Engineer: A helix-borne tryptophan stands out at this site on an arthropod sorbitol dehydrogenase.

The target sequence is: MAEDNITAVLYKAQDMRLEQRPIPSPGTGEVLIRIRSVGICGSDVHYWWKGRTGRFVVEAPIVLGHESSGEIVQCGPGVKHLKPGDRVAIEPGVPCRTCEHCKIGRYNICTDVQFCATPPVDGTLTRYYIHPADFCFK

The starting 89-residue minibinder is: GNDDFSRFFLLFRAKFRPRSDDDARKLVRELREFAREFFSPDVEVEFREDDGSVTIFVNIDSLSKEEVDELFKLIRKIAEKPDYDFFIN

Predicted structure:
């Protein structure tokens, strides 16, 4: 069946293409989100223009966008406080959960944060996006 | 409310804060002129002035590749002007 997961993919500087991607499935502790809105900031525009921001270089196709909201459509195993139909804002910075700071609950100073739309991590300018449930907020 | 954005299903937002209300109204007029010149009539776009901010709303999946290019060029040009701050919502 035709999948409607329209995705804006930046292939290289100034080469953004709209294409269909498979709809992903959420794993343990994850949710599948139907994205409704994506805010675009200066870093997204700079990636589009120059293919890099600081030390982060677009070396492979990447999806931009990191300020987004949407609706939960599926929960993976272990998700307890969110359910399909919930509207959420997405926190784009996900701590590693394994460094010494994370182990004692100080996620805000994690040194190994994964951040949406920072190479090589895909962002949210797509119809469906997978994110850890703990970083989606009602 | 009925959904002023219910017909959008991948909404691109870019938000600017001009330094004055006059600059905000000027920016909205410039954006509307851009859309008339560079976007086809089919493109779902809205320019909204609210609380001293100007926001571009575009249903990005309605754009051709050329229109996406022109949109990003425009946003970059506006973001470089000293008259406006470019904000993340």
């Amino acid at each position: 069946m035709a999948e409607d997961n329209i995705t804006a993919v930046l292939y290289k500087a100034q080469d953004m293409r709209l294409e269909q991607r498979p709809i992903p499935s959420p794993g343990t502790g994850e949710v599948l989100i139907r994205i409704r809105s994506v805010g675009i900031c200066g870093s997204d525009v700079h990636y589009w223009w120059k293919g890099r921001t600081g030390r982060f270089v677009v070396e492979a196709p990447i999806v931009l966008g990191h300020e987004s909201s949407g609706e939960i459509v599926q929960c993976g195993p272990g998700v307890k406080h969110l359910k399909p139909g919930d509207r959420v804002a997405i926190e784009p910075g996900v701590p590693c959960r394994t460094c010494e700071h994370c182990k004692i609950g100080r996620y805000n100073i994690c040194t190994d944060v994964q951040f949406c739309a920072t190479p090589p991590v895909d962002g949210t300018l797509t119809r469906y996006y997978i994110h850890p449930a703990d970083f989606c907020f009602k | 409310g009925n959904d002023d954005f219910s017909r959008f299903f991948l909404l691109f937002r870019a938000k600017f804060r001009p330094r004055s209300d006059d600059d905000a109204r000027k920016l909205v007029r410039e954006l509307r002129e851009f859309a008339r010149e560079f976007f086809s009539p089919d493109v779902e776009v809205e320019f909204r002035e609210d609380d001293g901010s100007v926001t571009i709303f575009v249903n990005i999946d309605s754009l051709s590749k050329e229109e996406v290019d022109e949109l990003f060029k425009l946003i970059r040009k506006i973001a470089e002007k000293p008259d406006y701050d470019f904000f993340i919502n």

Analyst: That tryptophan is target W48. All structures and binding outcomes here are computed, not measured. Each mutant is compared with the parent, the best design so far.

Engineer: Binder loop residue F8 grazes target R36. Does F8S give the target a stronger partner?

Analyst: Yes, a stronger one is predicted, and it becomes the parent. The S8 backbone hydrogen-bonds to target R127, although binder D61 leaves target I6. A smaller side chain may let the loop settle differently.

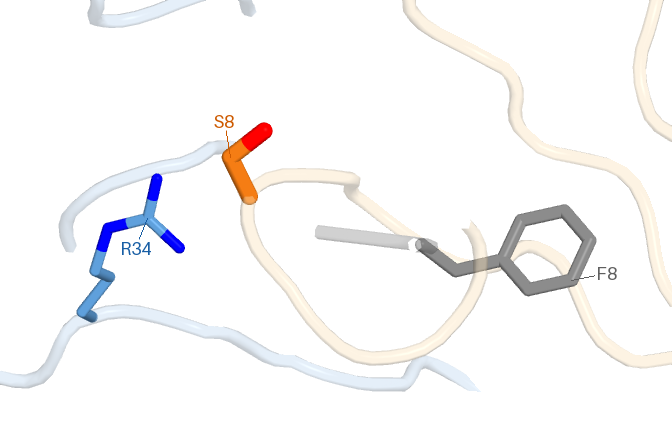
F8S near target R34, with the old binder overlaid on the new pose, the old side chain gray, the new orange and target residues blue. Here and below, any dashes link polar atoms that lie close in one sampled model; a bond that most other predictions lack is treated as absent in the text.

Engineer: Binder R13 pairs backbones with target V38 and I40 and hydrogen-bonds to S37. Binder F72, in helix 2, rests against target M16 and W48. What do R13I and F72Y do to engagement?

Analyst: Probably far weaker engagement, so the parent stays. No reliable pose emerges. Isoleucine's side chain cannot hydrogen-bond, and tyrosine brings a hydroxyl to a greasy patch; either could be responsible.

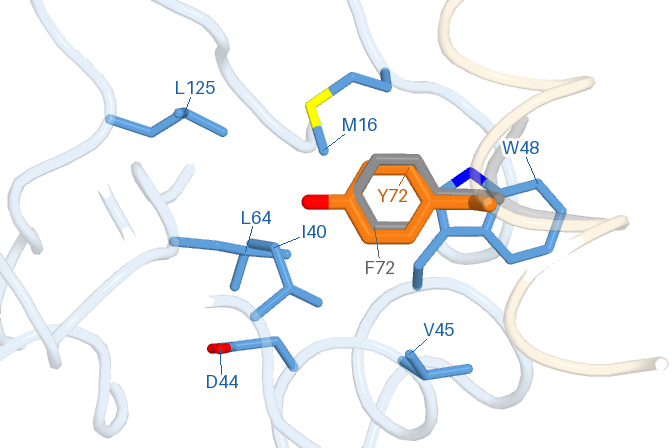
F72Y among target M16, I40, V45 and W48.

Engineer: Binder strand residue L11 pairs with target R36 and V38, while binder I60 contacts target L18 and L125. Do L11F and I60R strengthen the hold?

Analyst: No, predicted binding gets much weaker, and the binder's placement is uncertain. Extra bulk on the strand or a charge against two leucines might explain it.

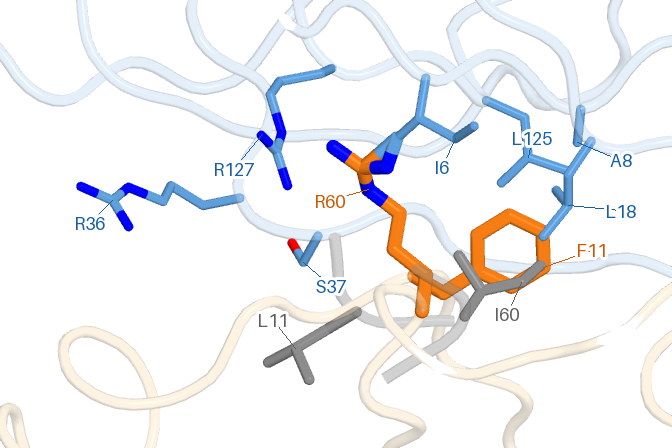
L11F and I60R near target L18, R36, S37 and L125.

Engineer: Binder loop residue F87 brushes target I40. Is F87Y worth pursuing?

Analyst: Not for binding, which is predicted to be about unchanged, so F87 stays. Y87 makes no consistent contact, and binder R13 loses its packing against target V38. Position 87 seems peripheral.

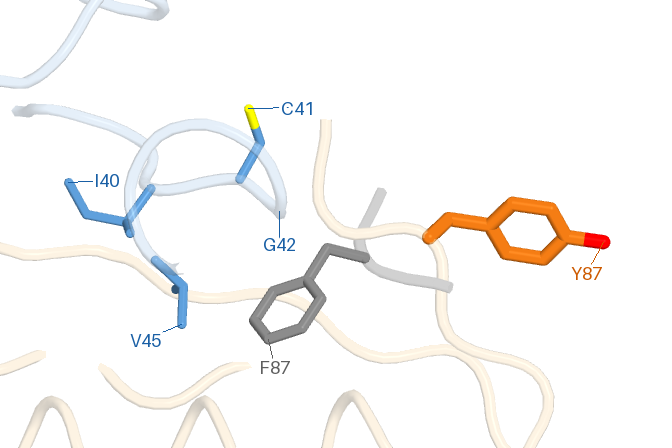
F87Y beside target I40, C41 and V45.

Engineer: Binder strand residue F12 lies against target I40. What is the expected outcome of F12H?

Analyst: Likely severely impaired relative to the parent, with no dependable pose. This lone replacement suggests that a polar ring suits the hydrophobic contact poorly.

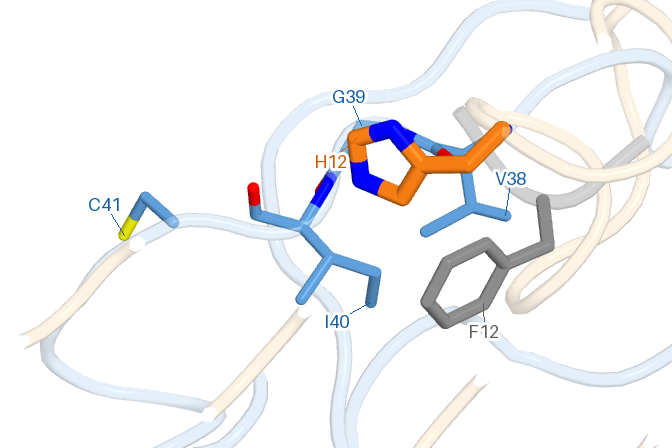
F12H overlaid on the parent's pose, near target V38, G39 and I40.

Engineer: Besides that F12 contact, binder loop residue L63 skims target L18. Do F12K and L63K reduce binding?

Analyst: Yes, sharply, in the prediction, and no trustworthy pose remains. Both put charge near hydrophobic residues, a plausible cost, though their effects cannot be separated.

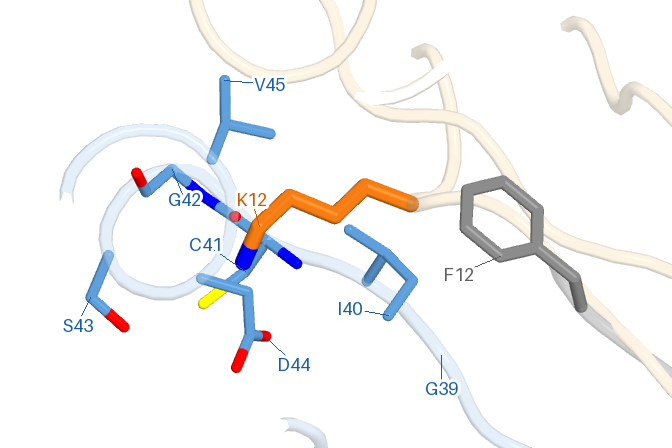
F12K overlaid on the parent's pose, near target I40, C41 and D44.

Engineer: Binder D69, in helix 2, lightly touches target Q14, M16 and W48. Does D69L, with L63I beside target L18, make a stronger partner?

Analyst: No, a far weaker one is predicted. Without a reliable pose, contacts cannot explain it. Position 69 may prefer polarity, or isoleucine's branching may disturb the loop.

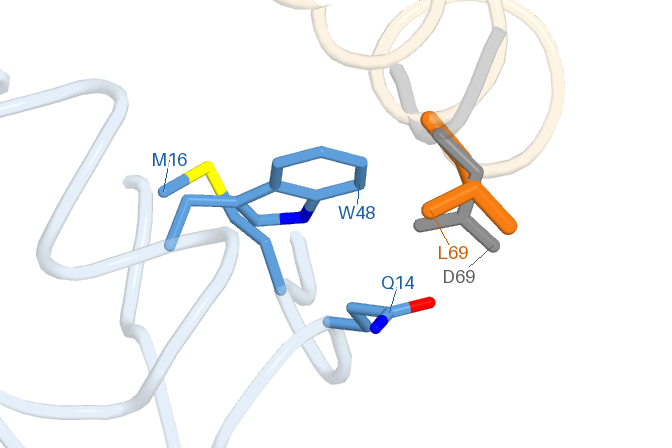
D69L beside target Q14, M16 and W48.

Engineer: Binder L10 nestles against target I35, L125 and T126, and binder R76 lies along target V45 and W49. What follows from L10A and R76K?

Analyst: Probably much weaker engagement, with the pose unresolved. Alanine may leave a hydrophobic gap under the loop, but the lysine in helix 2 could contribute too.

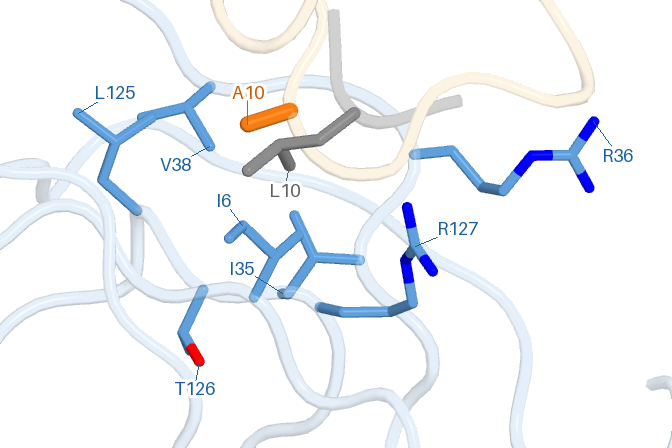
L10A among target I35, L125 and T126.

Engineer: Binder E80, in helix 2, just reaches target W49. Does E80M strengthen the hold?

Analyst: No, modelled binding stays roughly where it is, so the parent stands. M80 finds no stable contact, and binder I60 slips off target L18. Position 80 probably lies too far out to help.

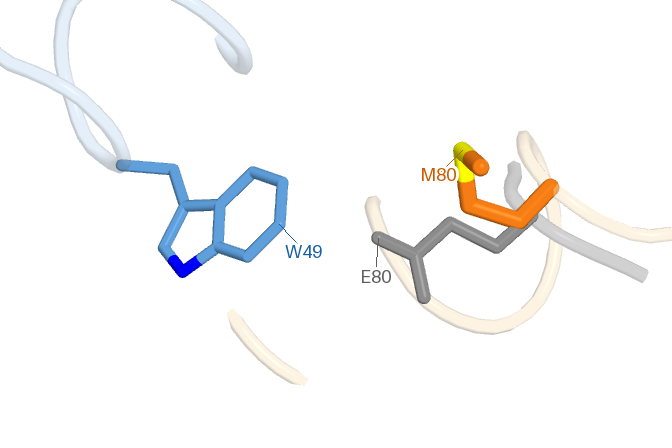
E80M near target W49.

Engineer: Binder S8 has its backbone bond to target R127, and binder L63 grazes target L18. Is S8D with L63W worth pursuing?

Analyst: No, it is predicted to bind worse. D8 trades that bond for a salt bridge to target R34, and W63 still only grazes. Binder R13 and I60 lose packing against target V38 and L18, respectively. The losses may outweigh the bridge.

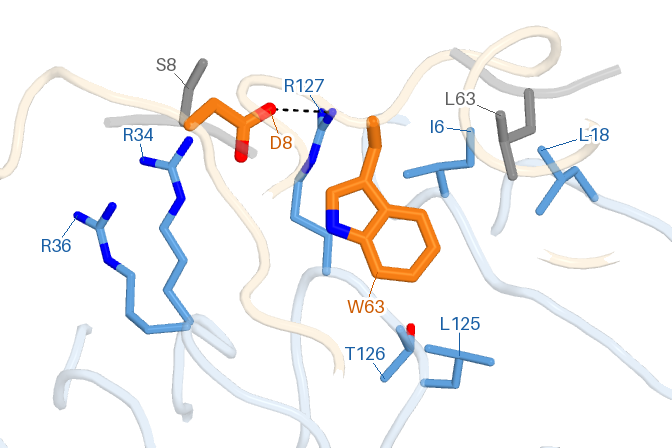
S8D and L63W near target L18, R34 and R127.

Engineer: Binder F12 contacts target I40, and binder loop residue D61 forms a salt bridge with target R127. What is expected of F12M with D61Q?

Analyst: Likely improved binding, and both replacements carry forward. M12 reaches target L125 as well as I40. Q61 hydrogen-bonds to target R127 and rests on I6, while binder K65 gains target M16. Flexible, nonpolar methionine may fit better, but neither replacement can take sole credit.

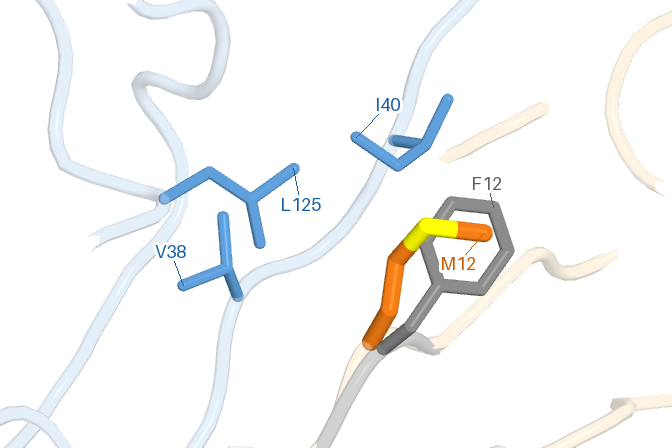
F12M among target V38, I40 and L125.

Engineer: Binder Q61 has those contacts, and binder R13 supplements its strand pairing with target S37, V38 and G39 contacts. Do R13G and Q61Y reduce binding?

Analyst: Yes, a large reduction is predicted. G13 keeps only the backbone pairing. Y61 packs against target I6 and R127 and bonds to their backbones, and binder L10 gains target V38, but binder S8, I60 and K65 lose contacts. Glycine may loosen the strand, or tyrosine may displace its neighbours.

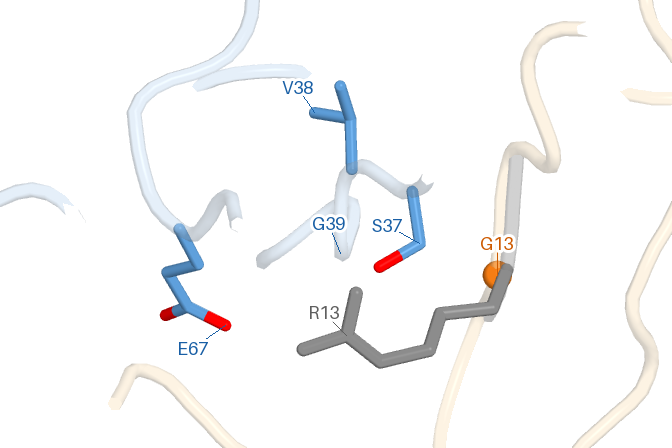
R13G near target S37, V38, G39 and E67.

Engineer: In helix 2, binder K65 leans on target M16 and R17, while binder D69 brushes target Q14, M16 and W48. Do K65S and D69N make a stronger partner?

Analyst: Yes, by prediction, and this mutant becomes the parent. S65 hydrogen-bonds to the target L18 backbone. N69 packs against target M16 and bonds to its backbone and to W48. Binder F72 gains target I40 and V45. Together, these compact neutral side chains may seat the helix more closely.

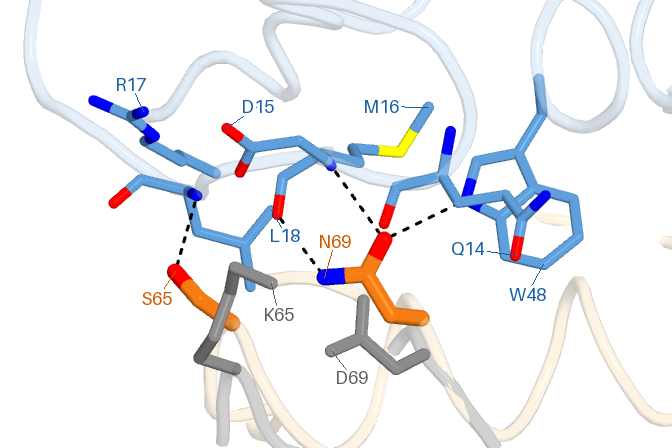
K65S and D69N beside target M16, R17, L18 and W48.

Engineer: Binder M12 touches target I40 and L125, and binder loop residue S64 skims target L18. What do M12R and S64A do to engagement?

Analyst: Probably far weaker engagement. R12 merely grazes target V38, while A64 still skims L18. Binder L11 loses its backbone bond to target R36, and binder R13 loses its target S37 bond and V38 packing. Charge at position 12 plausibly unsettles the strand.

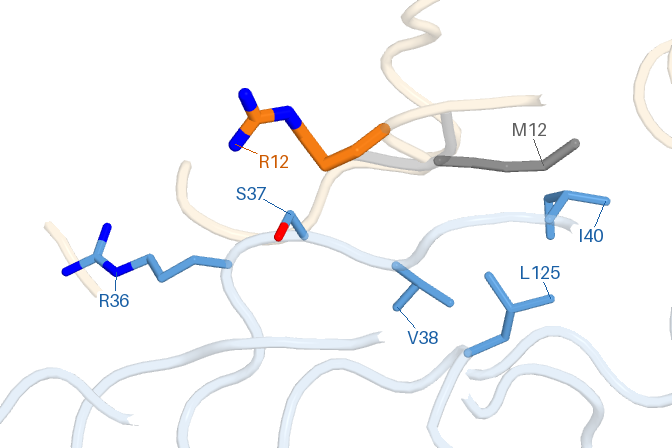
M12R near target V38, I40 and L125.

Engineer: Binder F72 contacts target M16, I40, V45 and W48, and binder R76 covers target V45 and W49. Do F72W and R76H strengthen the hold?

Analyst: No, computed binding stays about level, so neither is kept. W72 adds target D44 and L64, and H76 retains arginine's partners, while binder R13 loses packing against target V38. The patch may already be adequately filled, or the effects may cancel.

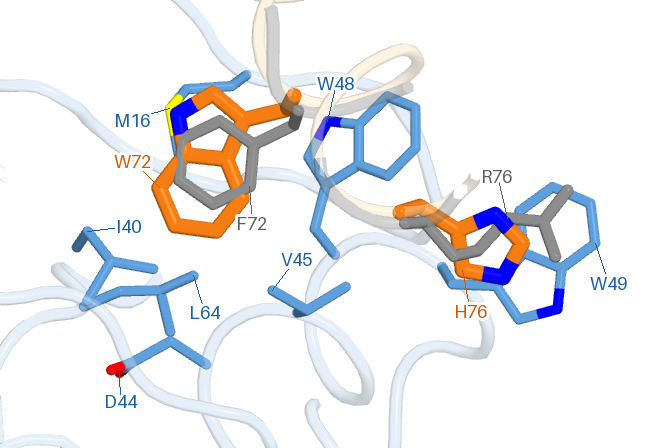
F72W and R76H among target M16, V45, W48 and W49.

Engineer: Binder K73 rests against target W48. Is K73P worth pursuing?

Analyst: No, it is expected to bind worse. P73 still touches W48, so contacts do not explain the drop. Proline lacks a backbone amide hydrogen and may distort helix 2.

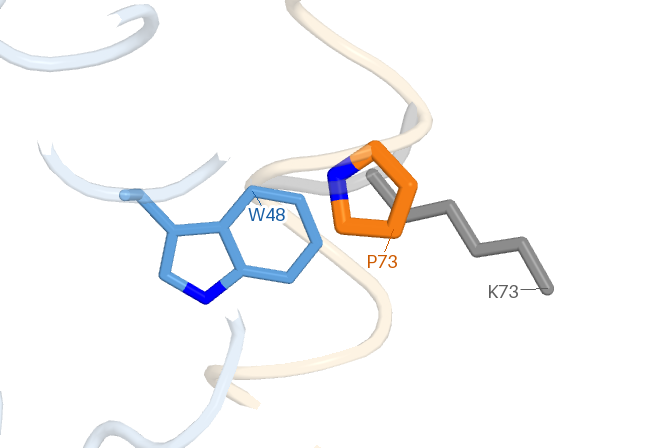
K73P beside target W48.

Engineer: Which design is best overall?

Analyst: The one carrying F8S, F12M, D61Q, K65S and D69N. It has a confidently modelled interface and far better predicted binding than the start.

Its sequence is: GNDDFSRSFLLMRAKFRPRSDDDARKLVRELREFAREFFSPDVEVEFREDDGSVTIFVNIQSLSSEEVNELFKLIRKIAEKPDYDFFIN

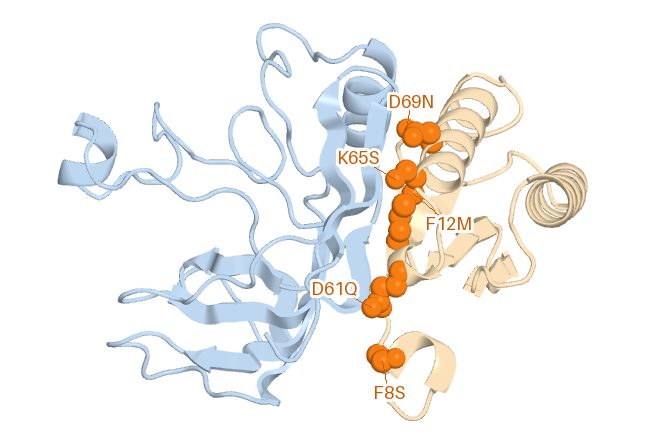
The final complex, with the target pale blue, the binder pale orange and side chains differing from the start as orange spheres.

Engineer: What does this target want from a binder?

Analyst: The predictions favor a strand whose positions 11 and 13 pair with the backbone of target R36, V38 and I40, with arginine retained at 13. Hydrophobic side chains at binder 10, 12 and 60 cover target I35, I40, L125 and L18. In the loops, serine at 8 and glutamine at 61 suit the region around target R127.

Along helix 2, they favor compact, neutral hydrogen-bonding residues at 65 and 69, facing the target L18 and M16 backbones, and a large hydrophobic ring at 72 against target W48. The replacements at binder 80 and 87 offer no predicted gain.

Avoid polar or charged residues at binder 12 and proline at 73. Shrinking 10 or 13 and charging 60 also look unfavorable, though that evidence comes only from paired replacements.